Side chain replacements in a minibinder against an Actinomycetes receiver domain protein

The surface covered by this binder is a mostly helical patch on the Cyclic-phosphate processing Receiver domain-containing protein from Actinomycetes. A phenylalanine and a tryptophan lie there among polar and charged side chains, with a loop at one edge.

Target sequence: MMVSVLTVLVDDLRSFTDGRAALVARTSADAVTLLGRHRHDHIDELWLDHDLGGTDTIWPVVTLLEQAAFDGTPFDIGAVLIHSANPPGAIRLNQTLRRWGYRVRAVPGSPAVGYR

Starting binder, 64 residues: MMTVKEGIELTRELFPGDEEAHQLFFVFFRAVLYELGSMDAELSPETAEKFKRMVREEAKKRGQ

Computed backbone of the complex, before any changes:
């Protein structure tokens, strides 16, 4: 059995449309729970959208990542990928997570993520 | 003299396993890091004094 790539997508509406396997969380609360279950796993890619519907945003997830880094045991994430249509939010996410030492890339408008 | 990074590291050394203390200092250093923009930035004398006061108060609670 091969070790599979672990990709997590946090997006209230969109999914990967290119057939890749991913764990999906649709709210910040669900994302926090999902990431907690994988606390000791290597996460190859963590895809983040800023706005998650209504007043929900990604910031509880960001706080989780910040707290882990503050404690000296950051999440083991290959790359954090920001695919937000909210440019100020995406910039703030990028700056914040990089300051805590996470590897972050912006991927606005990625064709791999879309509506079904 | 003290950088944001050094303050965070000192917190881990002084209060190992103390979740309440770590939460307090997490909130403090997150705000400082947001303002200063870098883990390598030096704390102002005023900020360093506030940190030292917080450490003294938390150490007193823990040492009892």
């Amino acid at each position: 059995m091969m070790v599979s790539v672990l990709t997590v997508l946090v997006d209230d509406l969109r999914s990967f449309t290119d057939g890749r396997a991913a764990l999906v969380a649709r709210t910040s609360a669900d994302a926090v729970t999902l990431l907690g279950r994988h606390r000791h796993d290597h996460i190859d890619e963590l895809w983040l959208d800023h706005d998650l519907g209504g007043t929900d945003t990604i910031w509880p997830v960001v706080t989780l990542l910040e707290q882990a880094a503050f404690d000296g045991t950051p999440f083991d994430i290959g790359a954090v990928l920001i695919h937000s249509a909210n440019p100020p939010g995406a910039i703030r996410l990028n700056q914040t997570l990089r300051r805590w030492g996470y590897r972050v890339r912006a991927v606005p408008g990625s064709p791999a993520v879309g509506y079904r | 003299m003290m950088t944001v990074k050094e303050g965070i590291e000192l917190t881990r050394e002084l209060f190992p396993g103390d979740e309440e203390a770590h939460q307090l200092f997490f909130v403090f250093f997150r705000a400082v890091l947001y303002e200063l923009g870098s883990m390598d930035a030096e704390l102002s004398p005023e900020t360093a004094e506030k940190f030292k006061r917080m450490v003294r108060e938390e150490a007193k609670k823990r040492g009892q």

All structures and binding outcomes here were computed, and none was measured at the bench. Each round tested a variant of the template, meaning the best design up to that point, and replacements were carried forward only when the variant outranked it.

Round 1 changed F to V at position 25, in the binder's second helix, where the ring only grazed target F70. Predicted affinity was lower. The valine did pack against F70, but binder M39 lost its contact with target W100, so the larger ring may have helped to position other parts of the binder.

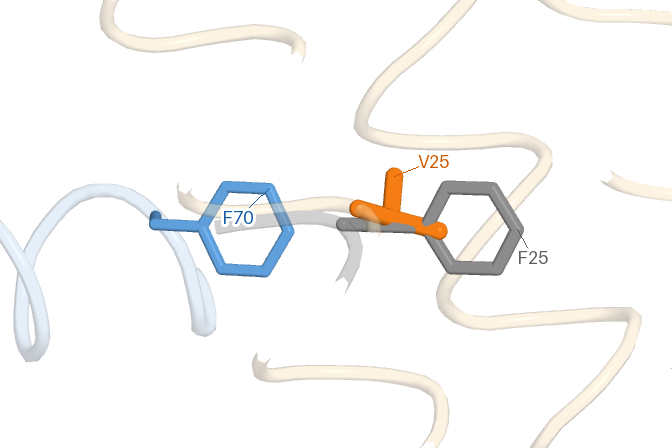
F to V at position 25 near target F70, with the old side chain gray, the new one orange and target residues blue. In every panel, a dashed line is a polar contact in that particular model; the text follows the consensus of the predictions, so the two can differ.

Round 2 tried I to D at position 8, in the first helix. The isoleucine lay against both target aromatics, F70 and W100. The variant was predicted to bind far worse, and no reliable bound arrangement emerged. Pressing a carboxylate against aromatic rings probably cost it its water and offered little in return.

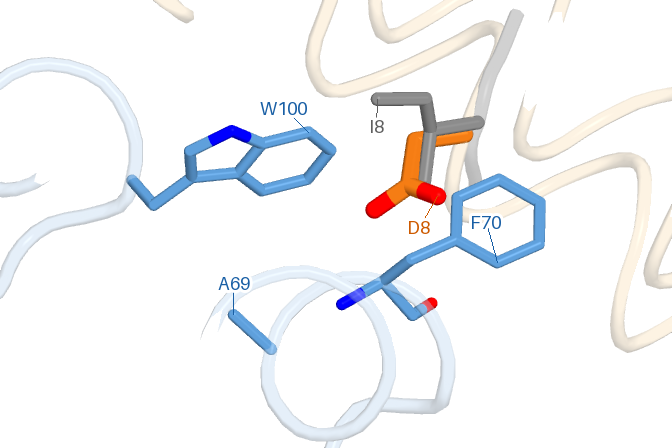
I to D at position 8, with target A69, F70 and W100.

In round 3 the replacement was L to Q at position 33, a second-helix leucine resting on target R99 and W100. The modelled interface deteriorated sharply, leaving the binder's placement uncertain. Glutamine is similar in size, which suggests that its polar amide was the problem beside the tryptophan.

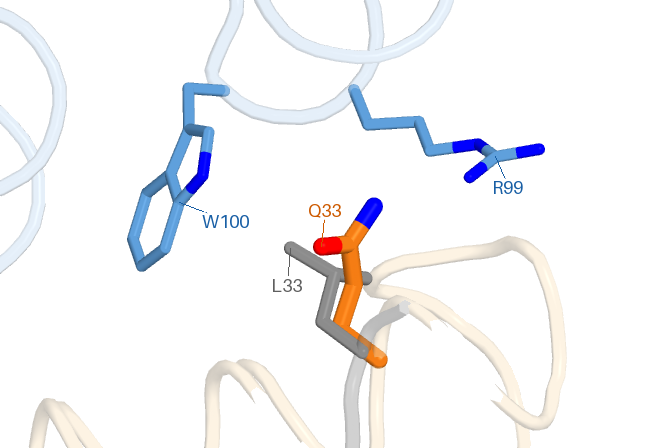
L to Q at position 33, overlaid on the earlier design's pose, with target R99 and W100.

Round 4 made the replacement I to L at position 8, again at the contact with target F70 and W100. Predicted affinity was much lower. Leucine reached only F70. Binder F25 gained a contact with that ring, but binder M39 left W100 and binder R12 lost its hydrogen bond to the target's A69 backbone. Since the two side chains are isomers, this site apparently depended on shape as well as hydrophobicity.

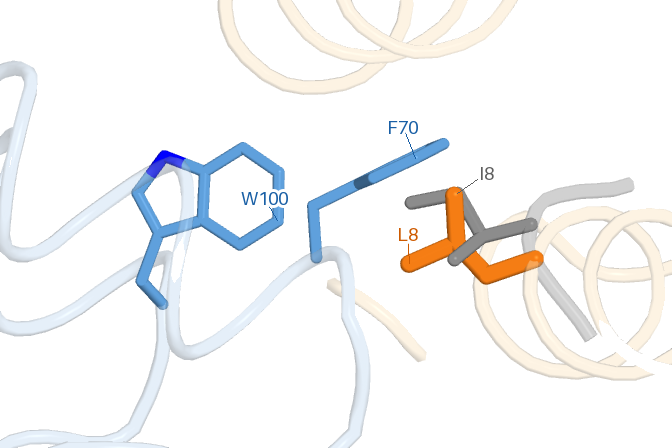
I to L at position 8 beside target F70 and W100.

Round 5 changed R to Y at position 12, in the first helix. The arginine hydrogen-bonded to the backbone of target A69 and F70 and lay against D71 and G72. This was predicted to weaken binding greatly. Tyrosine touched F70 and D71 and hydrogen-bonded to D71, but the bonds to A69 and F70 were gone. A lone hydroxyl probably could not stand in for a guanidinium group, which can donate to several carbonyls at once.

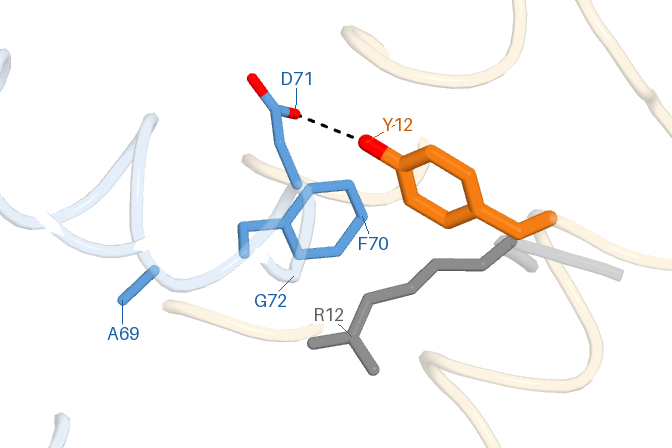
R to Y at position 12, with target A69, F70, D71 and G72.

Round 6 tested R to I at position 12, replacing the same backbone-bonded arginine. The design was predicted to bind worse. Isoleucine contacted only target F70, and binder M39 came away from target W100. Lost hydrogen bonds were again the likely cause, though the contacts did not explain why isoleucine cost less than tyrosine.

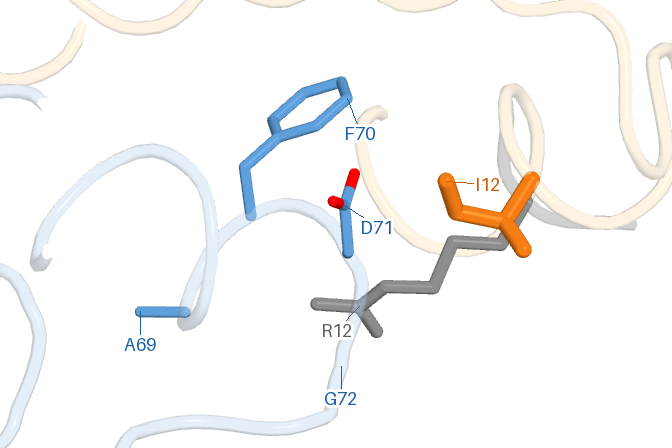
R to I at position 12, shown with target residues A69 through G72.

Round 7 combined two second-helix replacements, Q to H at position 23 and L to D at position 33. The glutamine had brushed target Q67, while the leucine sat on target R99 and W100. Predicted affinity was far lower. The new histidine hydrogen-bonded to Q67, and the aspartate formed a salt bridge with R99 but missed W100. Target D71 gained a hydrogen bond from binder H22 and lost its packing with binder R12. Losing the leucine's hold on W100 was a plausible cause, although the two replacements were not separated.

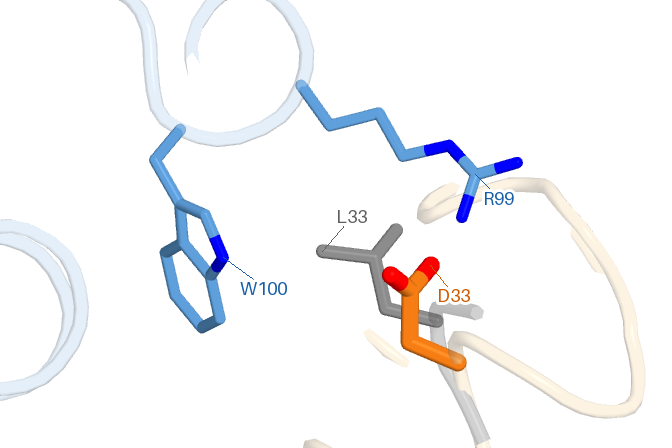
L to D at position 33 next to target R99 and W100.

Round 8 changed R to V at position 30. This second-helix arginine lay along target E66 and W100 and formed a salt bridge with E66. The modelled interface deteriorated. Valine hardly reached either residue, and binder R12 lost contact with target G72. The short, neutral side chain presumably lacked the reach and charge that suited this spot.

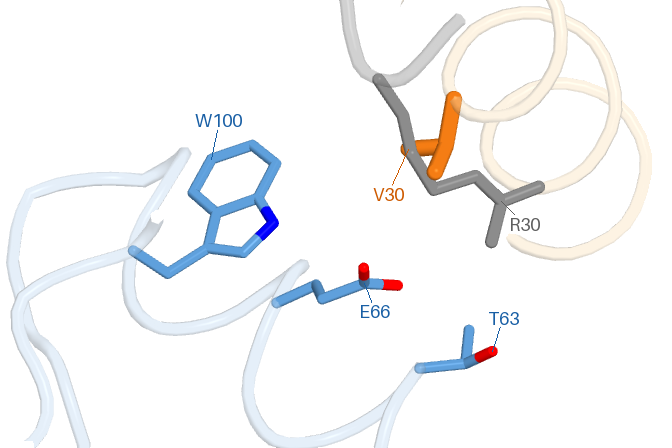
R to V at position 30, with target T63, E66 and W100.

Round 9 tried Y to E at position 34, late in the second helix, where the tyrosine hydrogen-bonded to target E66 and leaned on target T96. Predicted affinity was higher, and this variant became the template. Glutamate gave up both contacts and only skimmed target R99, so direct contacts did not account for the gain. A negative charge near that arginine may have helped at a distance.

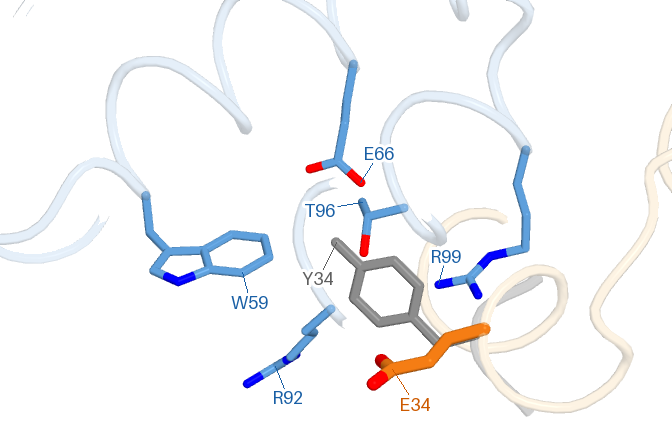
Y to E at position 34, with target W59, E66, R92, T96 and R99.

Round 10 changed E to L at position 34, where the template's glutamate lightly touched target R99. The variant was predicted to bind much worse. A backbone hydrogen bond linked the leucine to R99, while binder M39 lost target W100. The result fitted a preference for an acidic side chain over a bulky, uncharged one here.

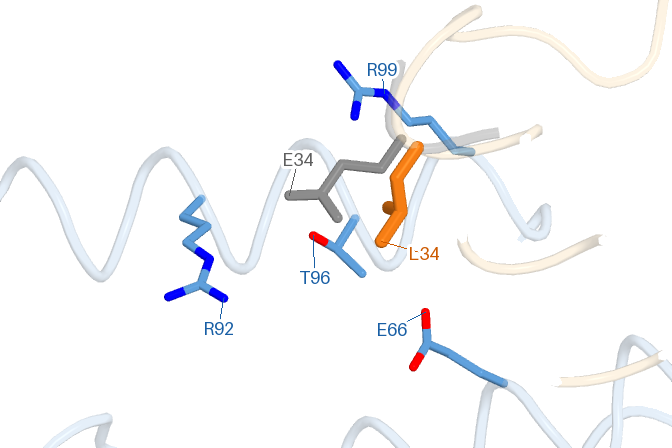
E to L at position 34 near target E66, R92, T96 and R99.

Round 11 paired F to M at position 26 with R to G at position 30. The phenylalanine, in the middle of the second helix, nestled among target T63, E66, Q67, F70 and W100, and the arginine touched E66 and W100. The modelled interface deteriorated severely, and the binder could not be placed with confidence. Losing the ring, losing the arginine and loosening the helix with glycine could all have contributed.

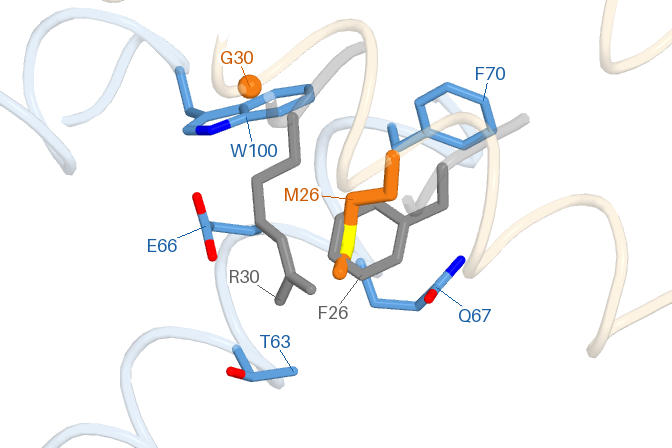
F to M at position 26 and R to G at position 30, with target T63, E66, Q67, F70 and W100.

Round 12 brought V to L at position 27, in the second helix, and K to R at position 52, in the third. Neither original residue contacted the target consistently. Predicted affinity was essentially unchanged, and the template was kept. The new residues made no lasting contact either, which probably explains why these conservative replacements mattered so little.

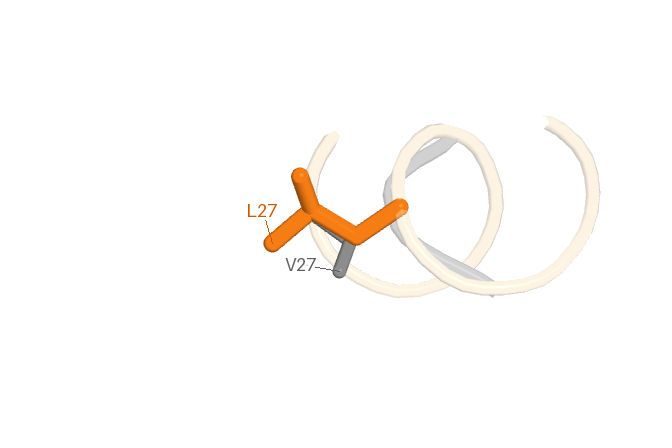
V to L at position 27, with no target residue near enough to draw.

Round 13 combined F to I at position 26 with E to R at position 34. The ring spanned target T63, E66, Q67, F70 and W100, and the glutamate grazed target R99. Together they were predicted to weaken binding greatly. Isoleucine no longer reached T63, and the new arginine lay against R99. In the binder, Q23 gained a hydrogen bond to target Q67, F25 took over from F29 on target F70, and R12 lost its bond to the target's A69 backbone. Poorer filling at position 26, repulsion between the arginines, or both may have been responsible.

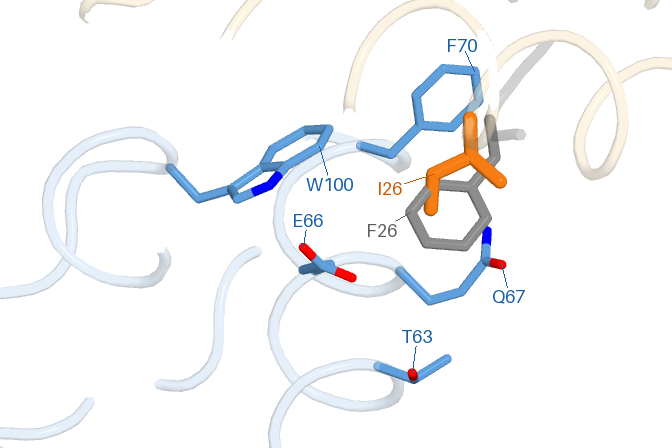
F to I at position 26 among target T63, E66, Q67, F70 and W100.

Round 14 tested L to E at position 33, where the leucine covered target R99 and W100. Predicted affinity was much lower. Glutamate made a salt bridge with R99 but did not touch W100. Taken with the glutamine and aspartate variants, this suggested that nonpolar packing was worth more here than a charge pair, even though an acid had helped one position along.

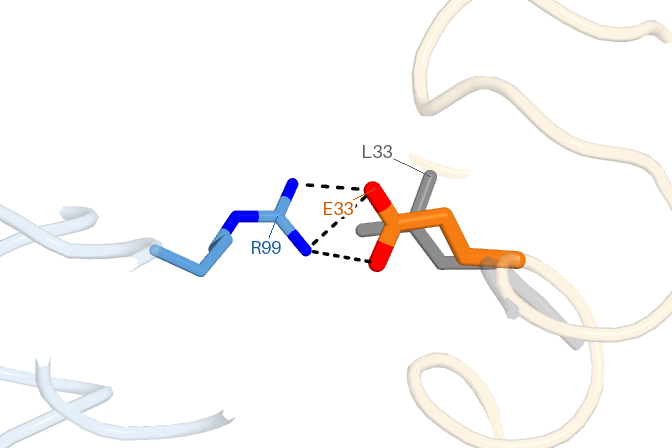
L to E at position 33 beside target R99, with the old binder overlaid on the new pose.

Round 15 joined F to W at position 26 with S to E at position 38. The phenylalanine filled its site between target T63, E66, Q67, F70 and W100, whereas the loop serine had no regular target partner. The variant was predicted to bind about as well as the template and was not adopted. Tryptophan kept the same neighbours and hydrogen-bonded to E66, and the glutamate stayed clear of the target. Binder K5 and R12 picked up packing with F70, and R12 traded its bonds to the target's A69 and F70 backbone for a salt bridge with D71, while binder I8 lost W100. The gains and losses may have cancelled.

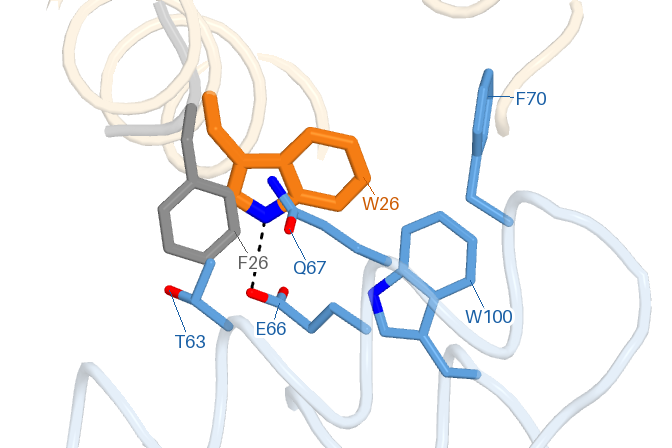
F to W at position 26, with the old binder overlaid on the new pose and target T63, E66, Q67, F70 and W100 drawn.

Round 16 changed F to K at position 26 and R to D at position 30. Both old residues touched target E66 and W100, and the ring also met T63, Q67 and F70. The design was predicted to bind far worse and had no dependable bound geometry. Likely liabilities were a charge in the ring's place and an acid facing E66, though their shares could not be told apart.

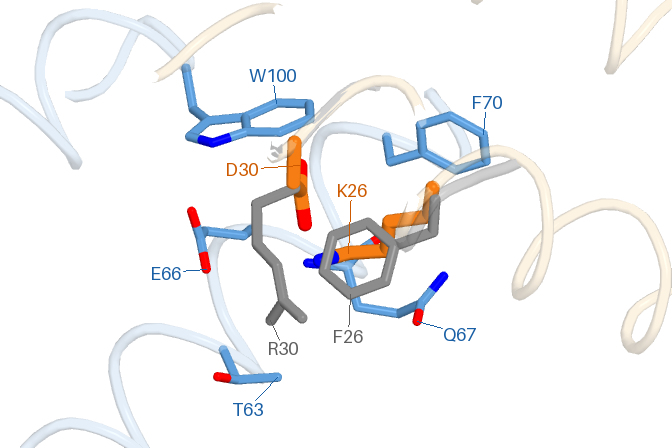
F to K at position 26 and R to D at position 30, overlaid on the earlier design's pose, with target T63, E66, Q67, F70 and W100.

Round 17 paired R to Y at position 12 with F to Y at position 26. The arginine held the backbone of target A69 and F70 and touched D71, while the phenylalanine occupied its broad site beside target F70 and W100. Predicted affinity was far lower, and the complex was too uncertain to read contacts from. Tyrosine at position 12 had already been very costly alone, so this said little about tyrosine at position 26.

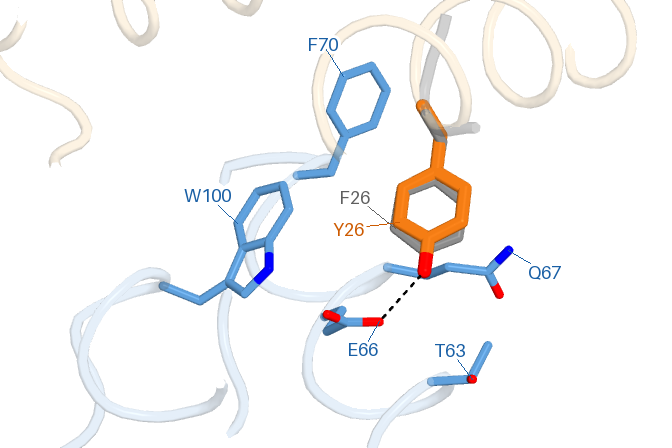
F to Y at position 26, with target T63, E66, Q67, F70 and W100.

Round 18 tried R to I at position 12 with F to L at position 29. The arginine bonded to the target's A69 and F70 backbone, and the second-helix phenylalanine rested against F70. The modelled interface deteriorated greatly, with no trustworthy placement of the binder. Isoleucine alone had cost less on the earlier template, hinting that the ring at position 29 also contributed.

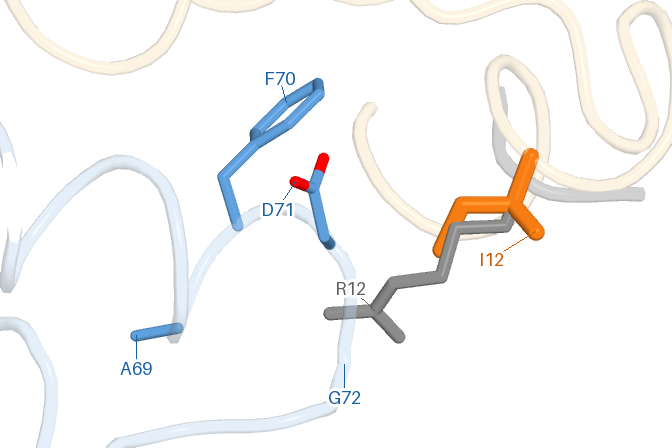
R to I at position 12, overlaid on the earlier design's pose, with target A69, F70, D71 and G72.

Round 19 combined E to K at position 19 with H to R at position 22, both early in the second helix. The glutamate had no consistent target contact, and the histidine only brushed target F70 and D71. The pair was predicted to strengthen binding, and both were kept. The arginine formed a salt bridge with D71, while the lysine found no stable partner on the target. That bridge was a plausible reason, but neither replacement was tested alone.

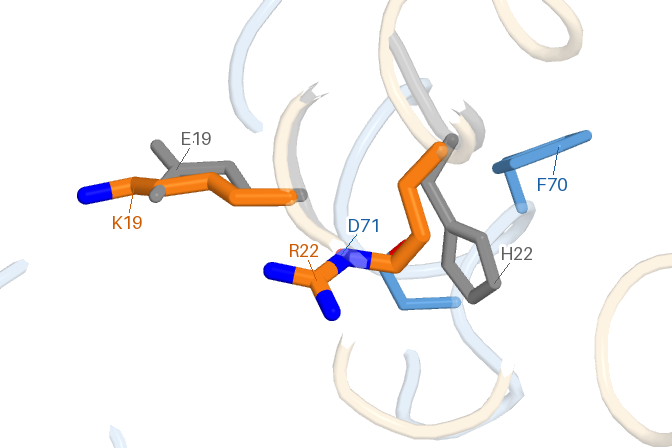
H to R at position 22 and E to K at position 19, with target F70 and D71.

The best design overall was the round 19 variant, which differed from the start in carrying K19, R22 and E34. It was predicted to bind far better than the starting binder, and its interface was modelled with confidence.

Final binder: MMTVKEGIELTRELFPGDKEARQLFFVFFRAVLEELGSMDAELSPETAEKFKRMVREEAKKRGQ

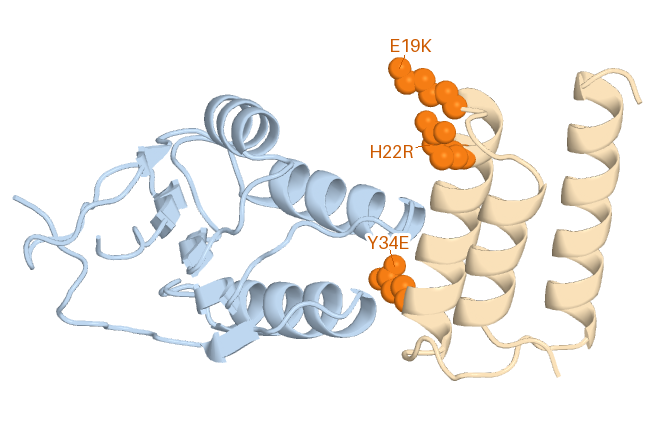
The whole final complex, with the target pale blue, the binder pale orange and side chains that differ from the start as orange spheres.

For this target, the predictions favored a hydrophobic face fitted around its F70 and W100. In the final binder, I8 and F26 touched both rings, F25 and F29 covered F70, and L33 and M39 covered W100. Position 8 did best with isoleucine, position 25 with phenylalanine and position 33 with leucine. Position 26 appeared to suit a large aromatic, either phenylalanine or tryptophan, although it was only ever changed alongside another position.

Around that face, the predictions favored binder arginines at position 12, for the target backbone from A69 to D71, and at position 30, for target E66 and W100. They also favored glutamate at position 34, and an arginine at position 22, facing target D71, together with lysine at position 19. They disfavored polar or charged residues within the hydrophobic face, smaller side chains in place of its rings or the flanking arginines, and salt bridges gained at the expense of packing against target W100.